Scientist: The target is a DUF309 domain-containing protein from Hydrogenimonas, possibly just one domain of it: MGEACKTFIQLIKKCEYYEAHEVLEDIWFPRRFEKDEEILIIKGFINASVAFELVKKGRMEAAKKAWNVYLKYSPLLENSTSEHLPIYKEIEKLLEQKYEQLFRS

The starting binder is a nanobody: QVQLVESGGGLVQAGGSLRLSCTASGRELSEFRVAWFRQAPGKEREFLATVSSRTGKTYYMDSVKGRFTISRDKGKNTVYLQMDSLKPEDTAVYYCTAYESFPDGKEYWGQGTQVTVSS

Predicted structure:
Amino acid sequence: MGEACKTFIQLIKKCEYYEAHEVLEDIWFPRRFEKDEEILIIKGFINASVAFELVKKGRMEAAKKAWNVYLKYSPLLENSTSEHLPIYKEIEKLLEQKYEQLFRS
Amino acid sequence: QVQLVESGGGLVQAGGSLRLSCTASGRELSEFRVAWFRQAPGKEREFLATVSSRTGKTYYMDSVKGRFTISRDKGKNTVYLQMDSLKPEDTAVYYCTAYESFPDGKEYWGQGTQVTVSS
């Protein structure tokens, strides 16, 4: 988990959103039917990266839908006891900064 | 949009082997994450293995690691599950799935193929 999150951060910073979603999707996809809090947290992060790639492709309505999935799961960080919480918080901050840059109407 | 057809199921004795095939039509499997699931009667479906058709990266659940091998034939638009050292506990319907994140996260399932392992 930790190494994938570090790679995700670097790819988001490089605006490589397609590649970023793949990194976390490698962890999420095998476990996607689990109701595990960390799997739901990274599902949110995956969808934020999908949203940003869709903005690059000019697909704003689809991008908003994907961002809403991120917003559905981001509240799980509030009470998380995960050992990865510090890097999840770093990701949350980065994604929200990117959202403001990309979704300005 | 994409149709998936599983084949290769059947009856096999414990310790035997089978190779399942998942062939796609309509679109190329290179566009998807492809996975194998199974569902035994009265149980939840269980993830087994996945391959990224774009990158070839694989992942296996511990219950099948070392016994099952997922592979791909790009020329036939097909993904395989080689199942070795089969046990009665492997008896289930085996499903192929294809998943794409863009734009809306769509998942496609095959009809399933029955595998029965006799003791």
């Amino acid at each position: 988990m930790g190494e994938a999150c570090k790679t995700f951060i670097q790819l988001i910073k490089k605006c490589e959103y397609y590649e970023a979603h793949e990194v976390l999707e490698d962890i999420w996809f095998p476990r996607r039917f689990e109701k595990d809090e960390e799997i739901l947290i990274i599902k949110g992060f995956i969808n934020a990266s999908v949203a940003f790639e869709l903005v690059k492709k000019g697909r704003m309505e689809a991008a908003k839908k994907a961002w809403n999935v991120y917003l559905k799961y981001s509240p799980l960080l509030e009470n998380s006891t995960s050992e990865h919480l510090p890097i999840y918080k770093e990701i949350e901050k980065l994604l929200e900064q990117k959202y403001e840059q990309l979704f300005r109407s | 949009q994409v149709q998936l057809v599983e084949s290769g199921g059947g009856l096999v004795q414990a310790g035997g082997s089978l190779r399942l095939s998942c062939t796609a039509s309509g679109r190329e499997l290179s566009e998807f994450r492809v996975a194998w699931f199974r569902q035994a009667p009265g149980k939840e479906r269980e993830f087994l293995a996945t391959v990224s058709s774009r990158t070839g990266k694989t992942y296996y659940m511990d219950s099948v690691k070392g016994r099952f091998t997922i592979s791909r034939d790009k020329g036939k638009n097909t993904v395989y599950l080689q199942m070795d050292s089969l046990k009665p506990e492997d008896t289930a319907v085996y499903y192929c799935t294809a998943y794409e994140s863009f734009p809306d996260g769509k998942e496609y399932w095959g009809q399933g193929t029955q595998v029965t392992v006799s003791s």

What does the site look like?

Colleague: It is mostly helical. The target offers acidic Glu19, Glu22, Glu25 and Asp26, a nonpolar stretch at Trp28, Phe29 and Pro30, and a patch around Tyr18, His21, Val50 and Leu54. Numbering is sequential along each chain, not by an antibody scheme. Every structure and binding effect here is a computed prediction, not a measurement. Each mutant is built on the reference, the best design so far, and compared with it.

Scientist: True or false: Phe102Arg, in CDR3, would boost affinity.

Colleague: False; predicted affinity drops sharply. Phenylalanine rests against the target's Tyr18, His21, Val50, Glu53 and Leu54, while the arginine mutant finds no reliable placement. This largely nonpolar patch probably resists burying a charge.

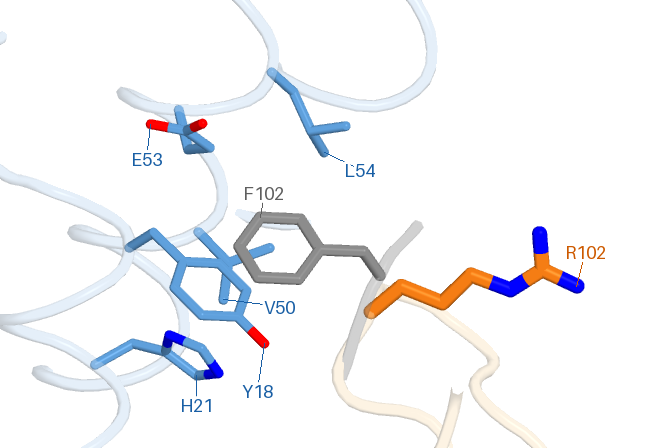
Phe102Arg, with the old side chain gray, the new one orange, and target Tyr18, His21, Val50, Glu53 and Leu54 blue. Only one of the repeated predictions is pictured each time, with dashes for its possible hydrogen bonds; a bond that most other predictions lack is treated as absent in the text.

Scientist: How would you characterise Phe102Trp?

Colleague: Unfavorable: modelled binding suffers. Of those partners, tryptophan keeps only Val50 and Leu54, and the binder's Pro103 loses the target's Arg59. The larger ring may sit awkwardly.

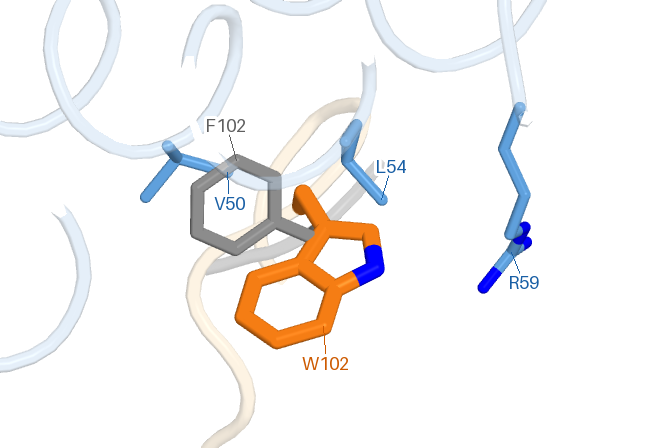
Phe102Trp near target Val50, Leu54 and Arg59, with the old binder laid onto the new pose.

Scientist: Would Arg33Asn, in CDR1, make the binder better?

Colleague: Probably not; it looks worse. Arginine forms salt bridges with the target's Glu25 and Asp26, hydrogen-bonds to Glu22's backbone and leans on Phe29. Short, neutral asparagine presumably cannot replace that, and the pose becomes uncertain.

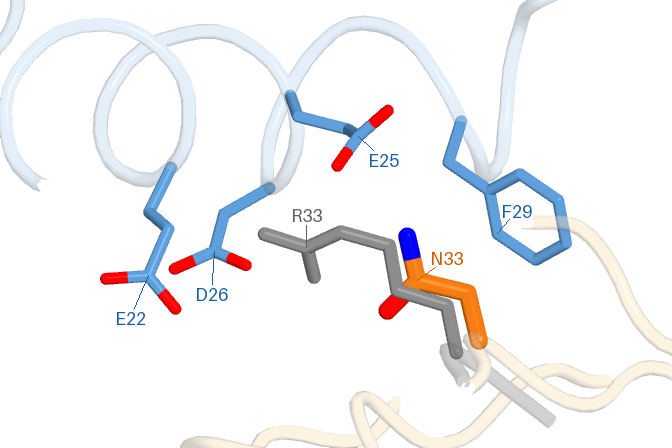
Arg33Asn beside target Glu22, Glu25, Asp26 and Phe29.

Scientist: Should I expect a boost from Thr97Ile, Tyr99Leu, Ser101Tyr and Asp104Phe together, all in CDR3?

Colleague: No, expect a steep decline. In the reference, Tyr99 lies against the target's Glu25, Trp28 and Phe29, and Ser101 hydrogen-bonds to Glu25. Thr97 only grazes the target, and Asp104 has no steady partner. The mutant has no dependable pose, and no single mutation can be blamed.

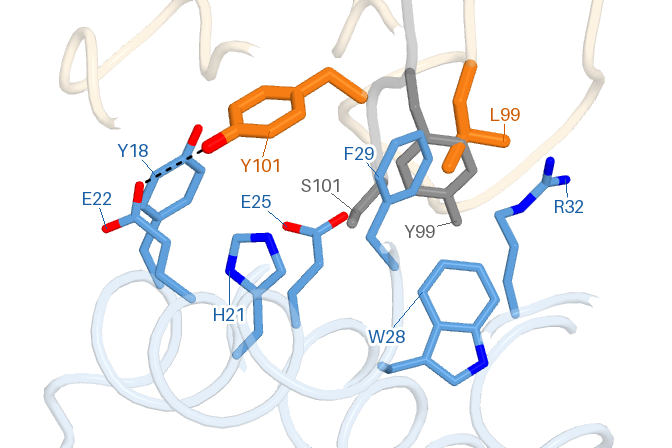
Ser101Tyr and Tyr99Leu with target Tyr18, His21, Glu22, Glu25, Trp28, Phe29 and Arg32.

Scientist: True or false: relative to the reference, Arg33Gly would favor binding.

Colleague: False; it is predicted to disfavor binding strongly. Glycine leaves no side chain to pair with the target's Glu25 and Asp26 or cover Phe29, which may be why no convincing complex emerges.

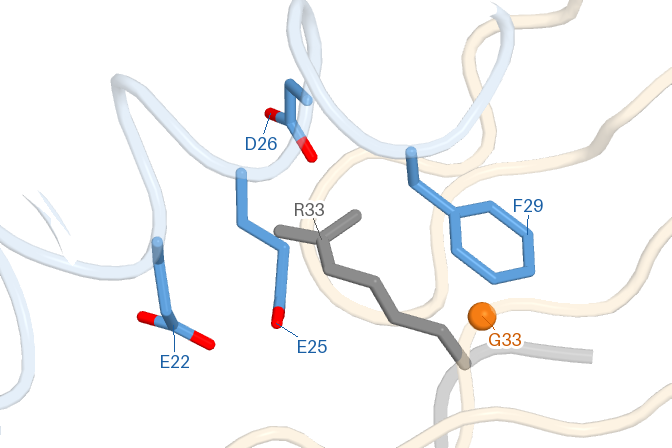
Arg33Gly with target Glu22, Glu25, Asp26 and Phe29.

Scientist: True or false: Tyr99Asn would raise affinity.

Colleague: False; computed affinity falls a long way, and the binder's position is unresolved. A small polar amide is probably a poor substitute for a broad ring against the target's Trp28 and Phe29.

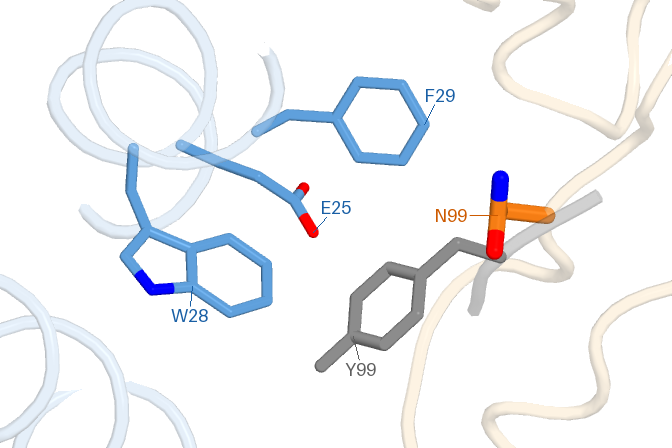
Tyr99Asn facing target Glu25, Trp28 and Phe29.

Scientist: Characterise the effect of Ser101Arg.

Colleague: Neutral: predicted binding is about the same. Arginine replaces serine's hydrogen bond to the target's Glu25 with a salt bridge and reaches His21 and Val50. But the binder's Lys57 loses its salt bridge to Asp26, so gain and loss may cancel.

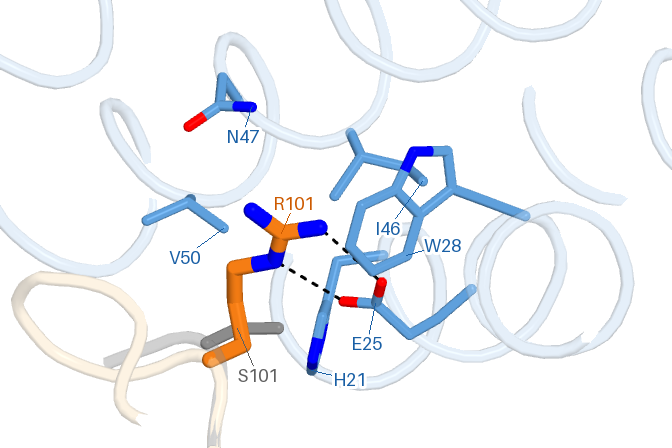
Ser101Arg among target His21, Glu25, Trp28 and Val50.

Scientist: Would Thr97Val improve the binder?

Colleague: Probably not; it looks unchanged. Threonine just brushes the target's Phe29 and Arg32, and similarly sized valine makes no lasting contact. Elsewhere, the binder's Ser53 gains hydrogen bonds to the target's Tyr18 and Glu22, while the binder's Arg54 loses its salt bridge to Glu22.

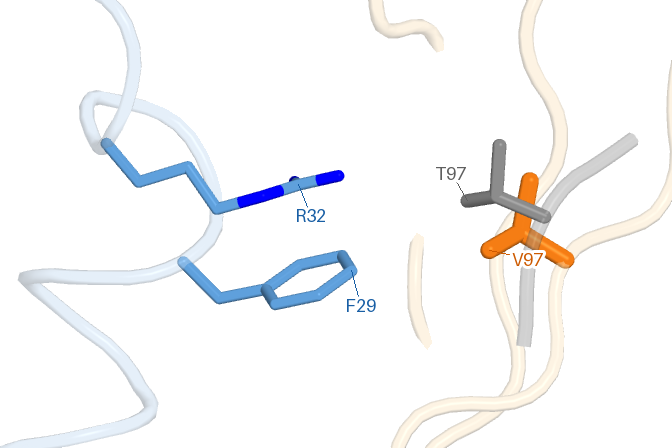
Thr97Val near target Phe29 and Arg32.

Scientist: Should I expect Thr50Ile, in CDR2, with Phe102Trp to boost binding?

Colleague: No, expect a large decline. The binder's Thr50 normally touches the target's Phe29, but this mutant cannot be placed with confidence. It fares worse than tryptophan alone, so isoleucine may add crowding, though it is not examined separately.

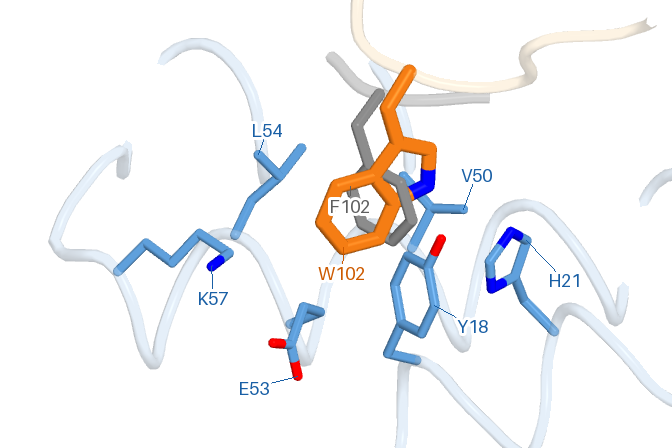
Phe102Trp with target Tyr18, His21, Val50, Glu53, Leu54 and Lys57.

Scientist: True or false: against the reference, Tyr59Arg in CDR2 would favor binding.

Colleague: False; modelled binding is essentially unaffected. Tyrosine rests on the target's Pro30, whereas arginine hydrogen-bonds to Asp26's backbone. It seems an even trade.

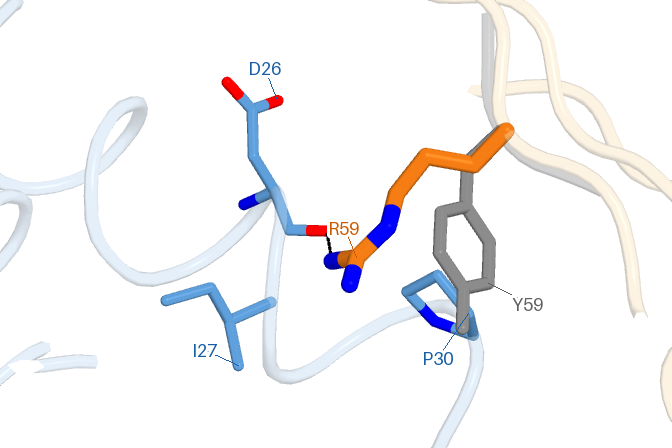
Tyr59Arg near target Asp26, Ile27 and Pro30.

Scientist: True or false: Arg54Asp, also in CDR2, would increase affinity.

Colleague: False; predicted affinity stays level. The salt bridge to the target's Glu22 gives way to like charges close together, and the binder's Lys57 loses its bridge to Asp26. Yet aspartate still touches Tyr18 and adds a backbone hydrogen bond to Glu22, while the binder's Ser53 gains a bond to Tyr18. Those may compensate.

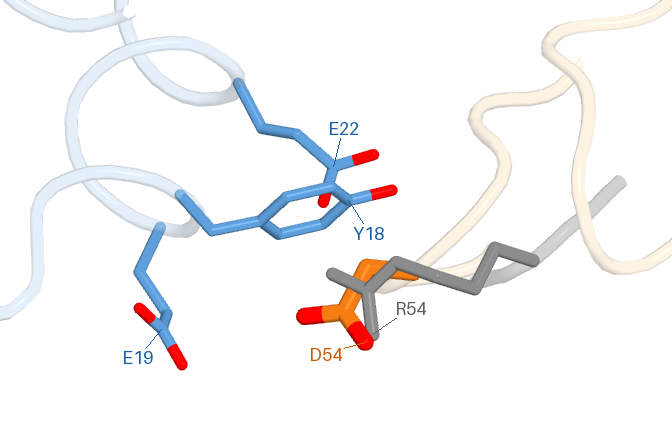
Arg54Asp beside target Tyr18, Glu19 and Glu22.

Scientist: How would you describe Arg33Tyr with Pro103Met?

Colleague: Very unfavorable: computed binding suffers badly, with no settled pose. Tyrosine lacks the charge to pair with the target's Glu25 and Asp26, and methionine replaces a rigid CDR3 proline lying against the target's Leu54 and Arg59. Either could contribute.

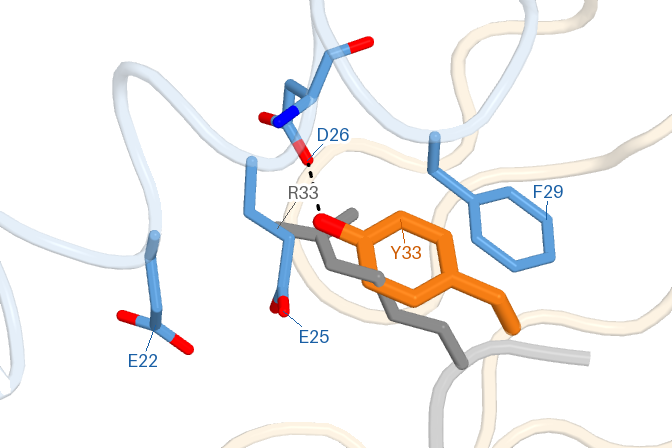
Arg33Tyr with target Glu22, Glu25, Asp26 and Phe29.

Scientist: Would Arg33Tyr with Thr97Lys make a better binder?

Colleague: Probably not; it looks much worse, and the docking is unclear. Lysine might bring positive charge near the target's Arg32. The two effects cannot be separated, but every mutant lacking the binder's Arg33 has lost ground.

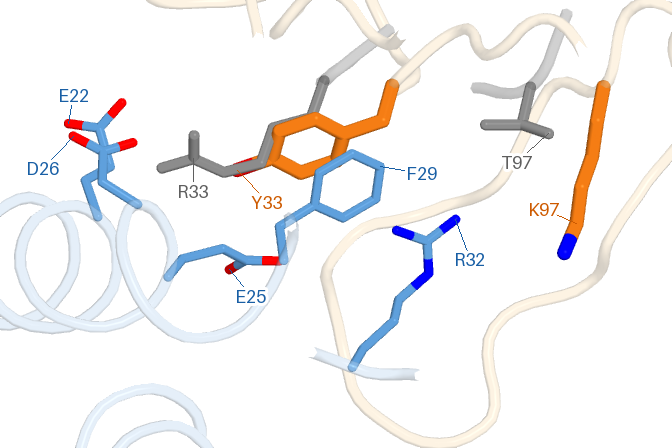
Arg33Tyr and Thr97Lys with target Glu22, Glu25, Asp26, Phe29 and Arg32.

Scientist: Should I expect a gain from Phe102Trp with Asp104Val?

Colleague: No, expect a decline. This time tryptophan keeps all of phenylalanine's partners, and valine, like aspartate, has none that last. However, the binder's Arg54 leaves the target's Tyr18, and the bonds from binder Lys57 to Asp26 and binder Ser101 to Glu25 disappear. Accommodating the big ring may cost contacts elsewhere.

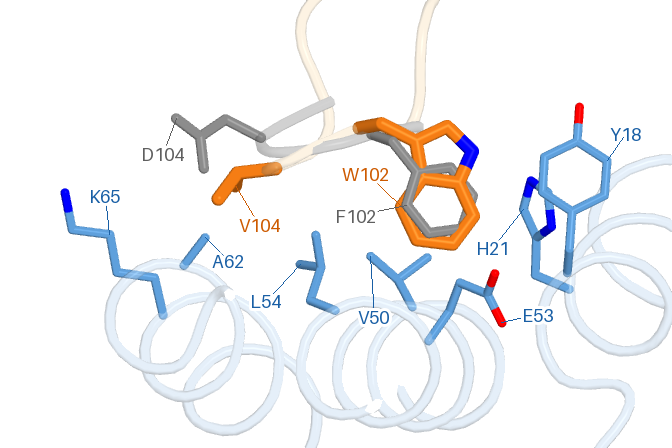
Phe102Trp and Asp104Val with target Tyr18, His21, Val50, Glu53, Leu54, Ala62 and Lys65.

Scientist: True or false: relative to the reference, Tyr59Arg with Ser101Gly would favor binding.

Colleague: False; it is predicted to weaken binding greatly, leaving no trustworthy pose. Tyr59Arg alone is neutral, so suspicion falls on glycine or the combination. Glycine removes the hydroxyl that bonds to the target's Glu25 and may make CDR3 too flexible.

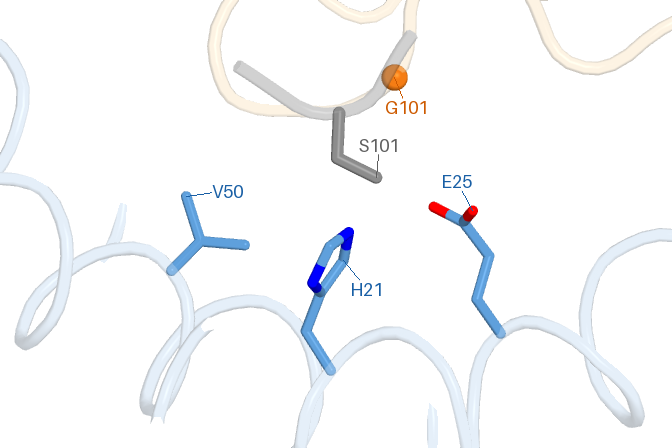
Ser101Gly near target His21, Glu25 and Val50.

Scientist: True or false: Thr55Arg, in CDR2, would boost affinity.

Colleague: True, predicted affinity rises greatly, and this becomes the reference. Threonine has no steady partner. Arginine lies across the target's Glu22 and Val23, forms a salt bridge with Asp26 and makes a backbone hydrogen bond to Glu22. The binder's Ser53 also gains bonds to Tyr18 and Glu22, although its Arg54 loses the Glu22 salt bridge and its framework Phe37 leaves the target's Arg32 and Phe33. A long, positive side chain seems well matched to this acidic surface.

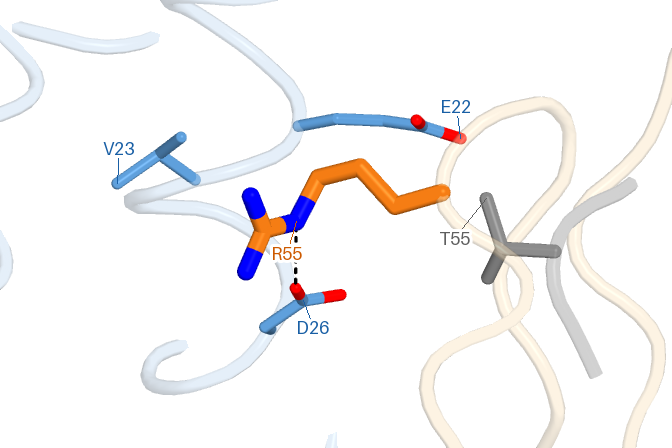
Thr55Arg with target Glu22, Val23 and Asp26.

Scientist: Characterise Lys57Thr, in CDR2, with Phe102Leu.

Colleague: Favorable: modelled binding improves, and both join Arg55 in the reference. Threonine touches the target's Asp26 as lysine did. Leucine keeps the target's Tyr18, Val50, Glu53 and Leu54, and exchanges His21 for the target's Lys57. A smaller nonpolar side chain may fit well here, but neither mutation is isolated.

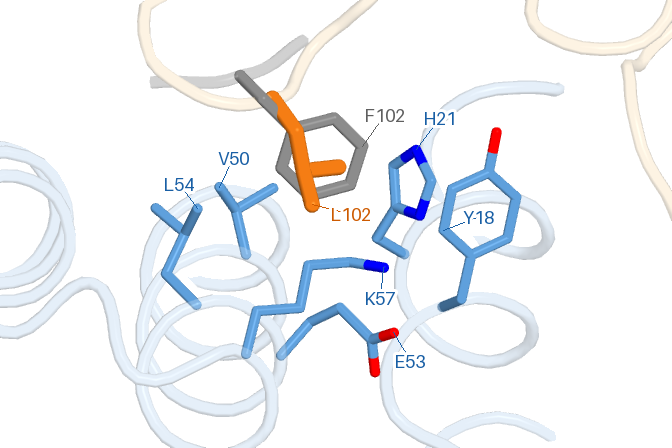
Phe102Leu with target Tyr18, His21, Val50, Glu53, Leu54 and Lys57.

Scientist: Would Ser53Ala, Gly56Leu, Glu100Asp and Ser101Ala together make the binder better?

Colleague: Probably, yes, and the predicted gain carries all four forward. In CDR2, Ala53 gives up serine's hydrogen bond to the target's Tyr18 but still touches the ring and keeps the backbone bond to Glu22. In CDR3, Ala101 loses the bond to Glu25 and only skims the surface. Positions 56 and 100 have no steady contact before or after. These contacts do not explain the gain. Shifts elsewhere might: the binder's Glu31 makes a backbone hydrogen bond to Tyr18, its Arg33 settles against Asp26, and its Arg55 reaches Glu19.

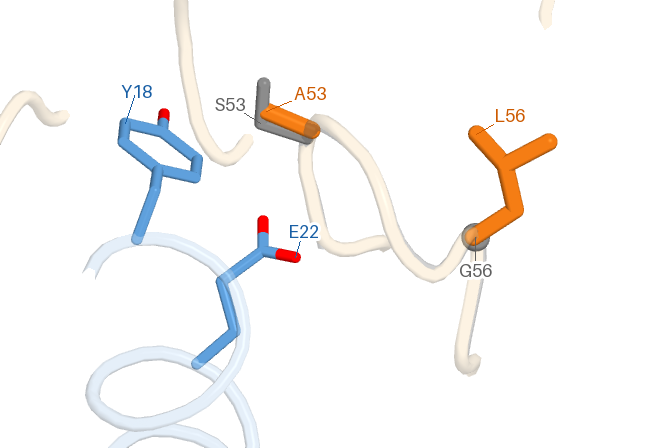
Ser53Ala and Gly56Leu near target Tyr18 and Glu22.

Scientist: Which design is best overall?

Colleague: That last mutant, which has a confidently modelled interface and is predicted to bind far better than the start. It carries Ser53Ala, Thr55Arg, Gly56Leu, Lys57Thr, Glu100Asp, Ser101Ala and Phe102Leu.

Its sequence is: QVQLVESGGGLVQAGGSLRLSCTASGRELSEFRVAWFRQAPGKEREFLATVSARRLTTYYMDSVKGRFTISRDKGKNTVYLQMDSLKPEDTAVYYCTAYDALPDGKEYWGQGTQVTVSS

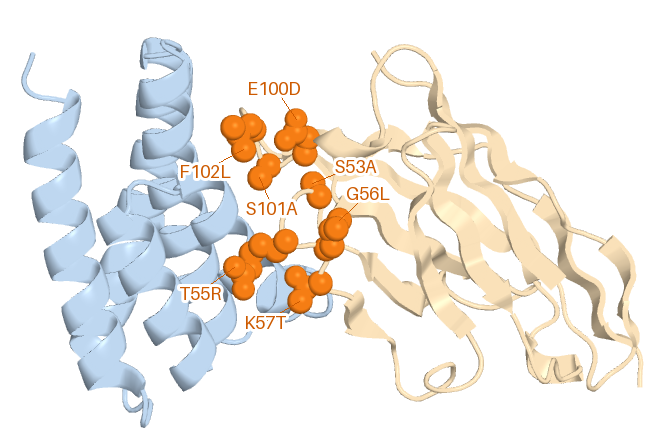
The final complex, with the target pale blue, the binder pale orange and side chains that differ from the start as orange spheres.

Scientist: So what does this target want from a binder?

Colleague: The predictions favor long, positive side chains along its acidic helix: the binder's Arg33 paired with Glu25 and Asp26, and its Arg55 lying over Glu19, Glu22 and Val23, with CDR2 backbone bonds to Glu22. They favor an aromatic ring at binder position 99 against the target's Trp28 and Phe29, and a medium-sized nonpolar residue, leucine or phenylalanine, at 102 against the target's Tyr18, Val50 and Leu54. Binder positions 54 and 59 each tolerate a very different side chain, and 101 accepts serine, arginine or, alongside other mutations, alanine. The predictions argue against replacing Arg33, putting a small polar residue at 99, or putting arginine or tryptophan at 102, and, less certainly, against glycine at 101.